Interviewer: The target is the bacterial transcriptional repressor SdpR, with this sequence: MYFNEALGALADPTRRKILKLLSKRNLSAGEIGRHFDITAPSLSHHLSVLLMAGLVNQSRQGRSLIYSLKPGAIEMVANKLLAIIKEPNK

The starting nanobody, numbered sequentially along its chain, is: QVQLVESGGGLVQPGGSLRLSCAASGFTVSDYFTIWVRQAPGKGPEWIAYILLRVSKVRDDSTKGRFTISRDNAKNTLYLQMTSLKPEDTALYYCARVSYESDSIDYRGPGTQVTVSS

A model of the two together, with the target as the first chain:
């Protein structure tokens, strides 16, 4: 998992909402797309960014590609971010 | 306007319990990385617990097993349930939102004081 790529992925509100949906259950791209008013290429781009960042997995179930949260990825990002958080100046 | 407002602190005897609340406005708490932090007199800030999406963790050195974090999305509120309180838990407790872009706290509340004393 690439930490800086994961931060960049999480900075986008659409990608955070995708991750929120996947935290509830695994979904196909079509199922994810129903929640957004964006083009199929734009959704495909967001999913690619999440895949490349190591935040989601993609697997084939029958004829469908199913997206899921990568186990442990969210915890790893949170732990690394807490380790490097700078306090506001006193 | 983003705001975080803590409540539920107070004076409690050792072994007691408190439930802290963090009411958020101006943003949806479940869309962000949110944490509880405490600052004891003369010490630096210490993160206590976090929630990110549906993943939560309580720091396991001094507070694990005694503290629980939870979130009520309908009320847009974070909670910290504290049990078996000890004098060393005395601190100002505040909730904070973490920025993914600046890897720092971007908003925090004023905090609620917890004092554990006989």
């Amino acid at each position: 998992m690439y930490f800086n790529e994961a931060l960049g992925a999480l900075a986008d509100p659409t990608r955070r909402k995708i991750l929120k949906l996947l935290s509830k259950r695994n979904l196909s791209a079509g199922e994810i797309g129903r929640h957004f008013d964006i083009t199929a290429p734009s959704l495909s781009h967001h999913l690619s960014v999440l895949l490349m960042a190591g935040l989601v997995n993609q697997s084939r179930q029958g004829r469908s590609l199913i997206y899921s949260l990568k186990p442990g990825a969210i915890e790893m990002v949170a732990n690394k971010l807490l380790a490097i958080i700078k306090e506001p100046n006193k | 306007q983003v705001q975080l407002v803590e409540s539920g602190g107070g004076l409690v005897q050792p072994g007691g319990s408190l439930r802290l609340s963090c009411a958020a406005s101006g943003f949806t708490v479940s869309d962000y990385f949110t944490i509880w932090v405490r600052q004891a007199p003369g010490k630096g800030p210490e993160w206590i617990a976090y929630i990110l999406l549906r993943v939560s963790k309580v720091r396991d050195d001094s507070t694990k097993g005694r503290f629980t974090i939870s979130r009520d999305n309908a009320k847009n509120t974070l909670y910290l349930q504290m049990t078996s309180l000890k004098p060393e838990d005395t601190a100002l407790y505040y909730c904070a939102r973490v920025s993914y872009e600046s890897d720092s706290i971007d908003y925090r509340g004023p905090g609620t004081q917890v004092t554990v004393s006989s």

Every structure and outcome discussed here is a computed prediction, and none comes from an experiment.

How does the binder fare with D103A, in CDR3?

Designer: It outperforms the starting design by a wide margin in silico and becomes the baseline. D103 rests against target I84, whereas alanine only grazes target L7, L81, I84 and I85. Since it adds little packing, the gain probably comes from taking a carboxylate away from a hydrophobic patch.

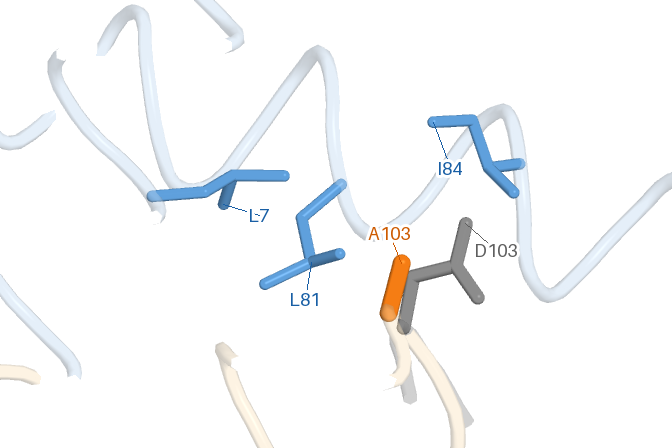
D103A is shown with the old side chain in gray, the new one in orange, and target L7, L81 and I84 in blue. The close-ups each come from a single predicted structure, whose polar contacts are dashed; only those that persist from model to model count as bonds in the text.

Interviewer: What about S104K, next door?

Designer: The variant performs about level with the baseline, so S104 stays. Serine and lysine both just brush target I85, which suggests that the extra length and charge find little to engage.

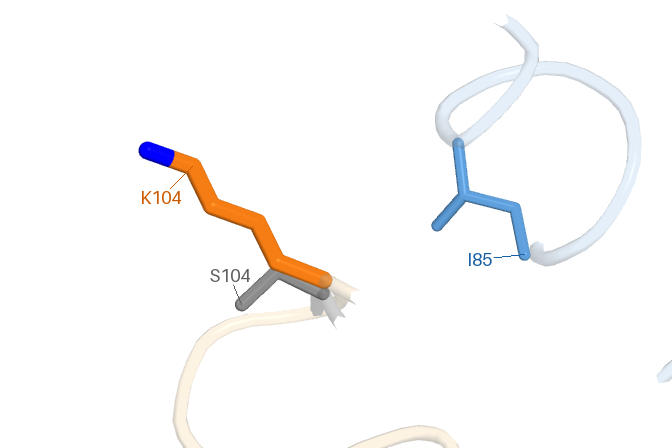
S104K is shown beside target I85.

Interviewer: And V55N, in CDR2?

Designer: It underperforms heavily in silico. V55 lies against target I74 and E75, and the variant has no reliably predicted binding position, so its contacts are unknown. A polar amide is plausibly a poor substitute for valine beside the target's isoleucine.

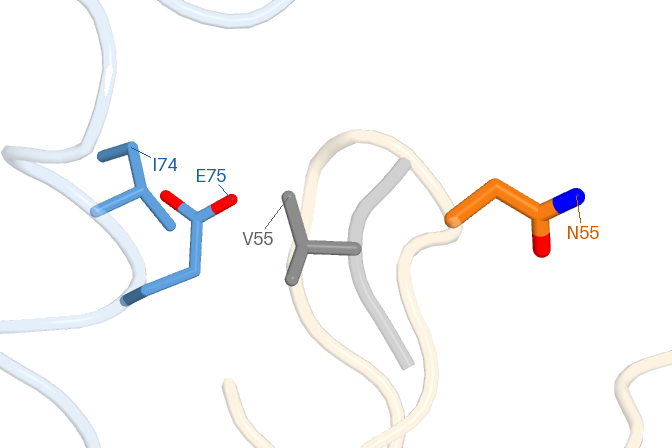
V55N is overlaid on the baseline pose, near target I74 and E75.

Interviewer: What does R59H, also in CDR2, do?

Designer: This one also underperforms by a large margin, with no trustworthy placement on the target. R59 touches target K86, bringing two positive charges close together. Easing that repulsion might be expected to help, so the contacts do not explain the loss.

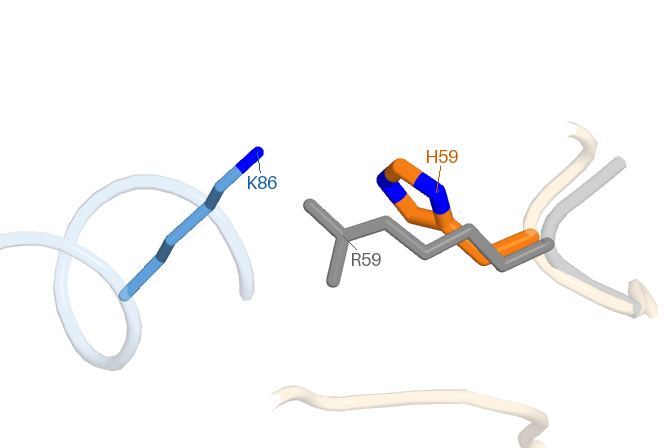
R59H is superimposed on the baseline pose beside target K86.

Interviewer: How about S30E/R59F, spanning CDR1 and CDR2?

Designer: In silico, the pair greatly underperforms the baseline, and its binding geometry is uncertain. It replaces both the serine that hydrogen-bonds to target K20 and the arginine beside target K86. Neither replacement can be blamed alone, although both variants lacking R59 fare poorly.

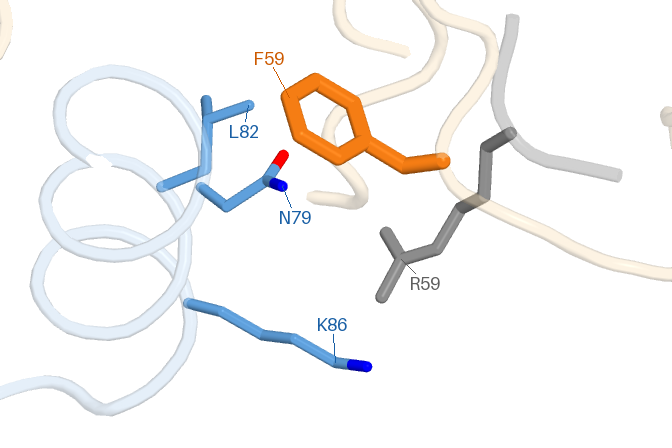
R59F is overlaid on the baseline pose, with target N79, L82 and K86.

Interviewer: What happens with Y32W, in CDR1?

Designer: It roughly matches the baseline and is not kept. Tyrosine both leans on target R16 and hydrogen-bonds to it, while tryptophan keeps only the packing. Elsewhere, binder D31 loses its backbone hydrogen bond to R16 and binder Y100 leaves target A11, while binder R54 reaches target K24. These shifts appear to have little net effect.

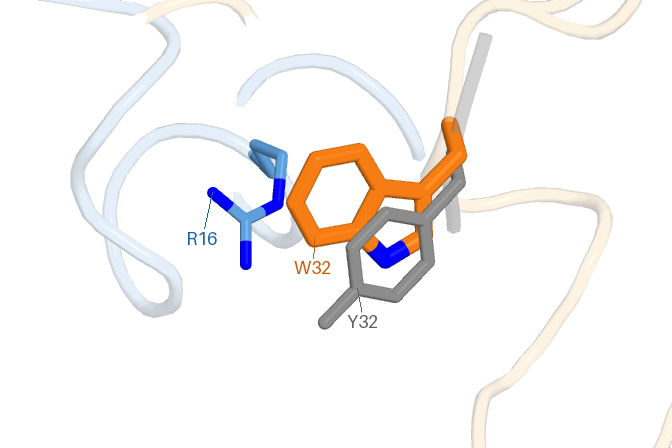
Y32W is shown next to target R16.

Interviewer: And Y50R, in CDR2?

Designer: It underperforms severely in silico. Y50 covers target A78 and L82 and hydrogen-bonds to target N79, whereas the variant yields no dependable complex. I infer that a flexible, charged chain cannot stand in for a ring that offers a flat nonpolar face and a polar tip.

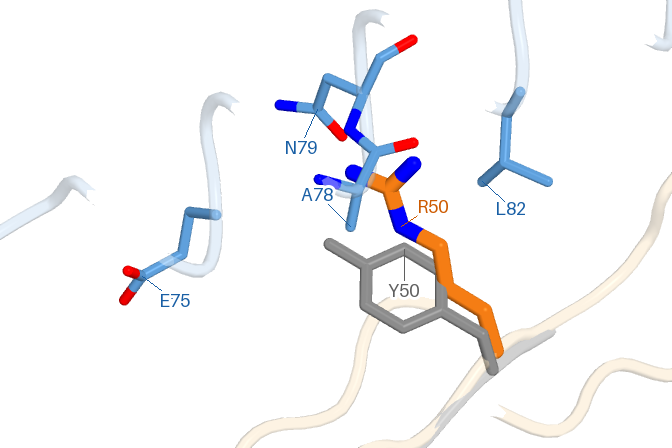
Y50R is laid over the baseline pose, with target E75, A78, N79 and L82.

Interviewer: What comes of F33L/A103R, in CDR1 and CDR3?

Designer: The pair outperforms the baseline in silico, and both replacements carry forward. L33 keeps the phenylalanine's contacts with target A78, L81 and L82. Where alanine hardly reaches the surface, R103 lies along target L7 and L81 and hydrogen-bonds to target N4, although binder Y100 loses target A11.

Arginine may suit this spot better than the original aspartate because its long hydrocarbon stem can cross the hydrophobic patch and deliver the charged end to a polar partner. Still, the replacements arrive together, so neither gets sole credit.

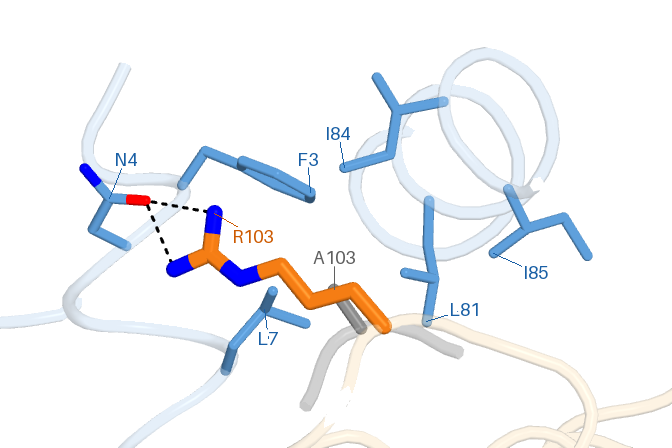
A103R is shown among target F3, N4, L7, L81, I84 and I85.

Interviewer: How does L53M, in CDR2, compare with that baseline?

Designer: It comes out about even, so leucine remains. Both side chains nestle against target L19, K20 and I74. Methionine adds target R16, while binder E101 loses touch with target A11. Either hydrophobic chain seems able to fill this space.

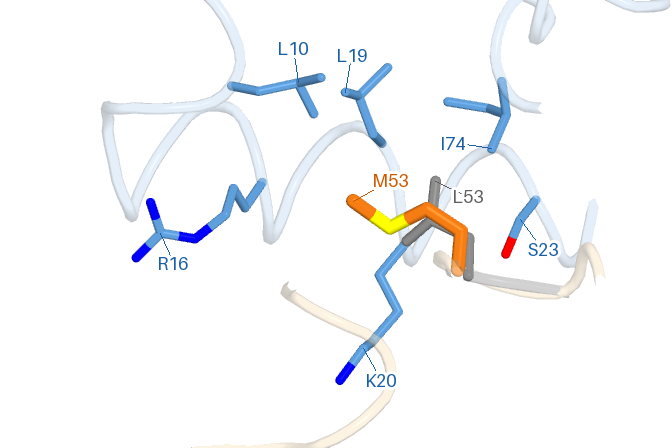
L53M is shown with target L10, R16, L19, K20, S23 and I74.

Interviewer: And Y100V, in CDR3?

Designer: There is essentially no change in silico, and tyrosine stays. Y100 contacts target L10 and L81, while valine contacts target L7, L10 and A11. Binder L33 also loses target A78 and L82. The aromatic ring looks dispensable here, with one set of nonpolar contacts traded for another.

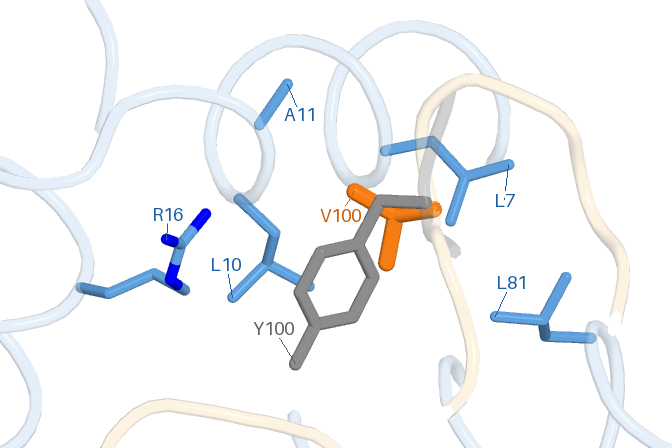
Y100V is shown with target L7, L10, A11, R16 and L81.

Interviewer: What about L52F, in CDR2?

Designer: It performs on a par with the baseline and is not adopted. Phenylalanine retains leucine's contact with target I74 and extends to target L10, but binder L33 loses target L81. The larger ring seems to fit without offering a net benefit.

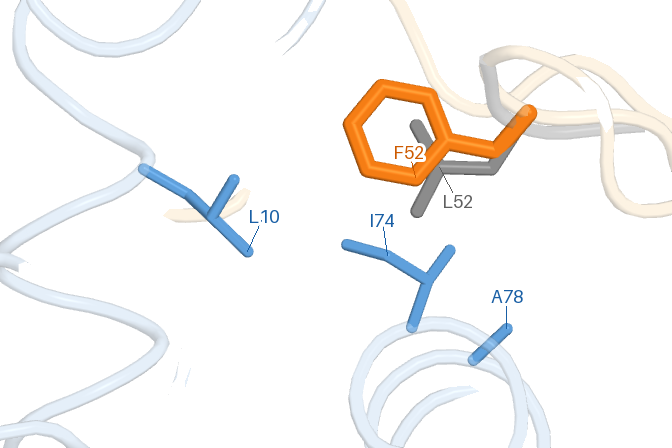
L52F is shown beside target L10, I74 and A78.

Interviewer: How does Y50R fare now that the binder has L33 and R103?

Designer: Again it underperforms drastically in silico, with no convincing arrangement on the target. In this baseline Y50 still sits on target A78 and L82 and hydrogen-bonds to N79. Seeing the same result in both backgrounds supports the idea that arginine is a poor match for this stretch of helix.

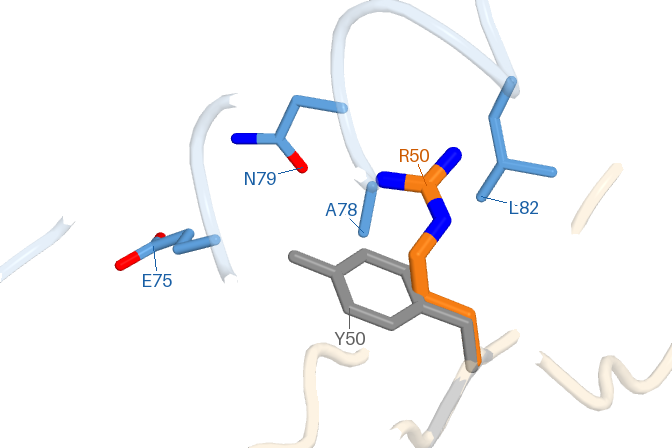
Y50R is superimposed on the pose of this baseline, near target E75, A78, N79 and L82.

Interviewer: What does L33I do in CDR1?

Designer: It underperforms the baseline. Leucine spans target A78, L81 and L82, but isoleucine holds only A78, and a restored contact between binder Y100 and target A11 does not make up the difference. Phenylalanine also spans that patch, so shape probably matters: isoleucine branches nearer the backbone and may place less bulk against the helix.

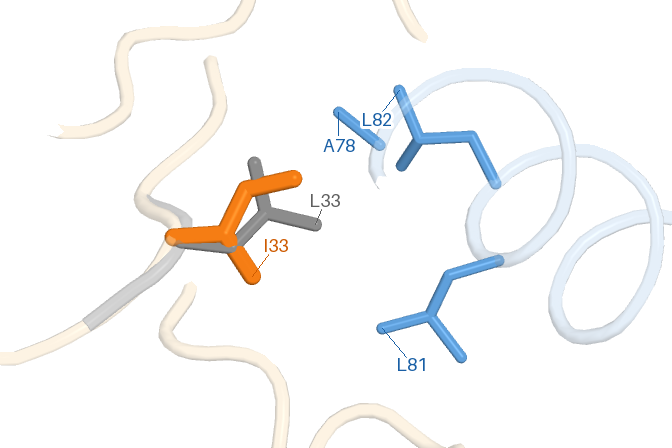
L33I is shown with target A78, L81 and L82.

Interviewer: And V98S/Y100L, both in CDR3?

Designer: Together they underperform by a wide margin in silico. V98 presses against target L81 and I85, whereas serine makes no consistent contact. L100 keeps target L10 and exchanges L81 for L7. Binder L33 also loses target L82, and binder R54 comes near the similarly charged target K24.

Since valine is tolerated at position 100, lost hydrophobic packing at 98 is the likelier cause, but no variant isolates it.

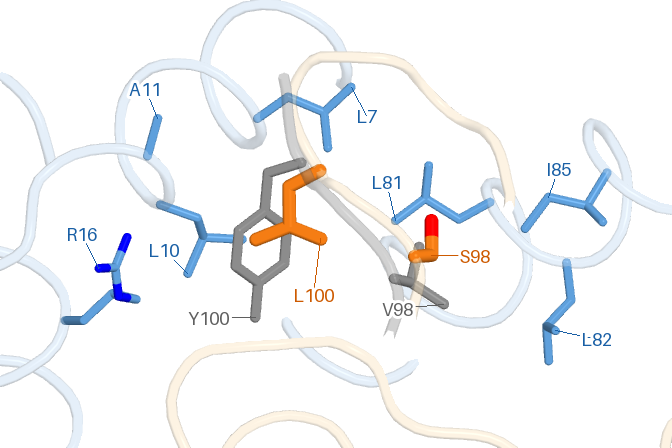
V98S/Y100L is shown with target L7, L10, A11, R16, L81, L82 and I85.

Interviewer: What happens with R54F, in CDR2?

Designer: In silico it outperforms the baseline and takes its place. Arginine contacts only target S23, while phenylalanine settles against target L19, S23, L69 and I74. The ring probably helps by covering nonpolar surface that arginine leaves unused.

Other shifts may contribute. Binder D31 gains packing and a salt bridge with target R16, and binder L52 picks up target A78. Meanwhile, binder Y50 loses its hydrogen bond to target N79, and binder E101 loses target A11.

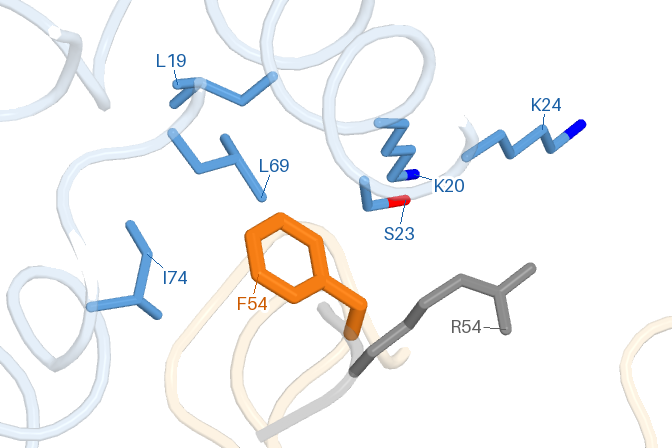
R54F is shown among target L19, K20, S23, K24, L69 and I74.

Interviewer: How about E101Y, in CDR3?

Designer: The result is close to a tie, and glutamate stays. Neither side chain makes a lasting contact with the target in this background, which may be why such a large change in chemistry matters so little.

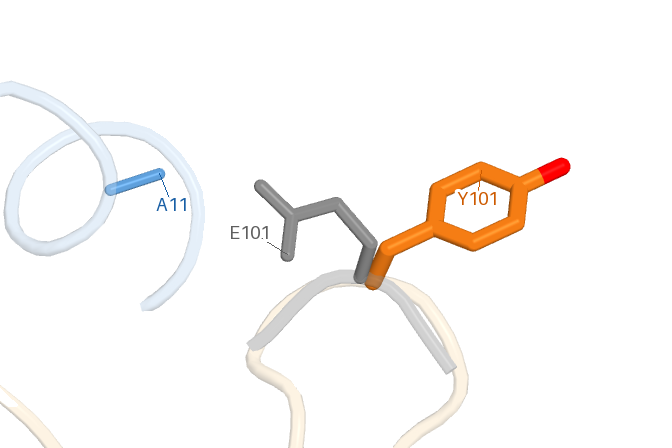
E101Y is shown with target A11.

Interviewer: And L52D, in CDR2?

Designer: It underperforms sharply in silico. Leucine fits against target I74 and A78, which aspartate only skims. Binder D31 also loses its packing and salt bridge with target R16, and binder L33 loses target A78. Given that phenylalanine is tolerated, this position appears to need hydrophobic bulk, which a short, charged side chain cannot supply.

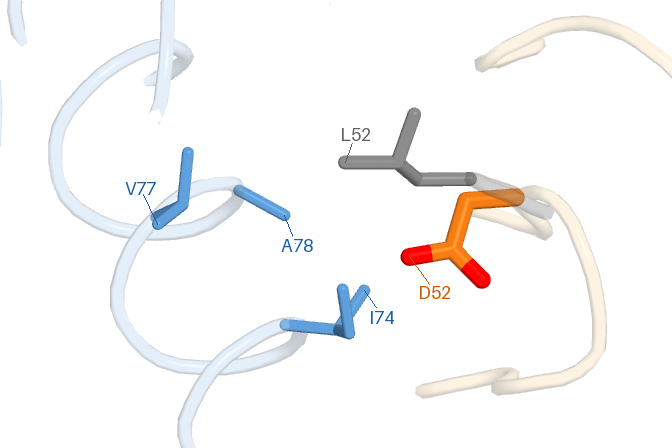
L52D is shown near target I74, V77 and A78.

Interviewer: Which design comes out best overall?

Designer: The one carrying F33L/R54F/D103R relative to the start. It far outperforms the starting nanobody in silico, and its interface is predicted with confidence. Its sequence is: QVQLVESGGGLVQPGGSLRLSCAASGFTVSDYLTIWVRQAPGKGPEWIAYILLFVSKVRDDSTKGRFTISRDNAKNTLYLQMTSLKPEDTALYYCARVSYESRSIDYRGPGTQVTVSS

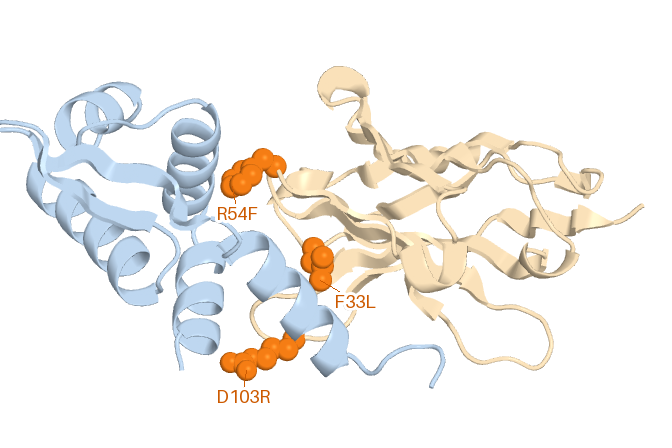
The whole final complex is shown with the target in pale blue, the binder in pale orange, and the side chains of F33L/R54F/D103R as orange spheres.

Interviewer: What does this target want from a binder?

Designer: The predictions favor broad hydrophobic coverage of its helices, supported by polar contacts. Binder L33, framework W47 and Y50 cover the patch formed by target A78, L81 and L82, and binder V98 and I105 extend that coverage to target I85. In CDR2, L52, L53, F54 and V55 gather around target I74, with L53 and F54 also reaching target L19. Among the polar contacts, binder S30 hydrogen-bonds to target K20, binder D31 forms salt bridges with target R16 and K20, and binder K57 pairs with target E75.

For predicted binding, the preferred binder side chains are tyrosine at 50, phenylalanine at 54, valine at 55 and probably at 98, and leucine over isoleucine at 33. Position 103 does better without aspartate, and arginine there, alongside L33, combines packing with a hydrogen bond to target N4. Positions 52, 53 and 100 each accept another hydrophobic residue, while the replacements at 32, 101 and 104 make little difference.

The predictions argue against polar or charged replacements at 50, 52 and 55, and probably at 98, where the binder meets nonpolar target surface. They also favor keeping R59, even though its contacts do not reveal why.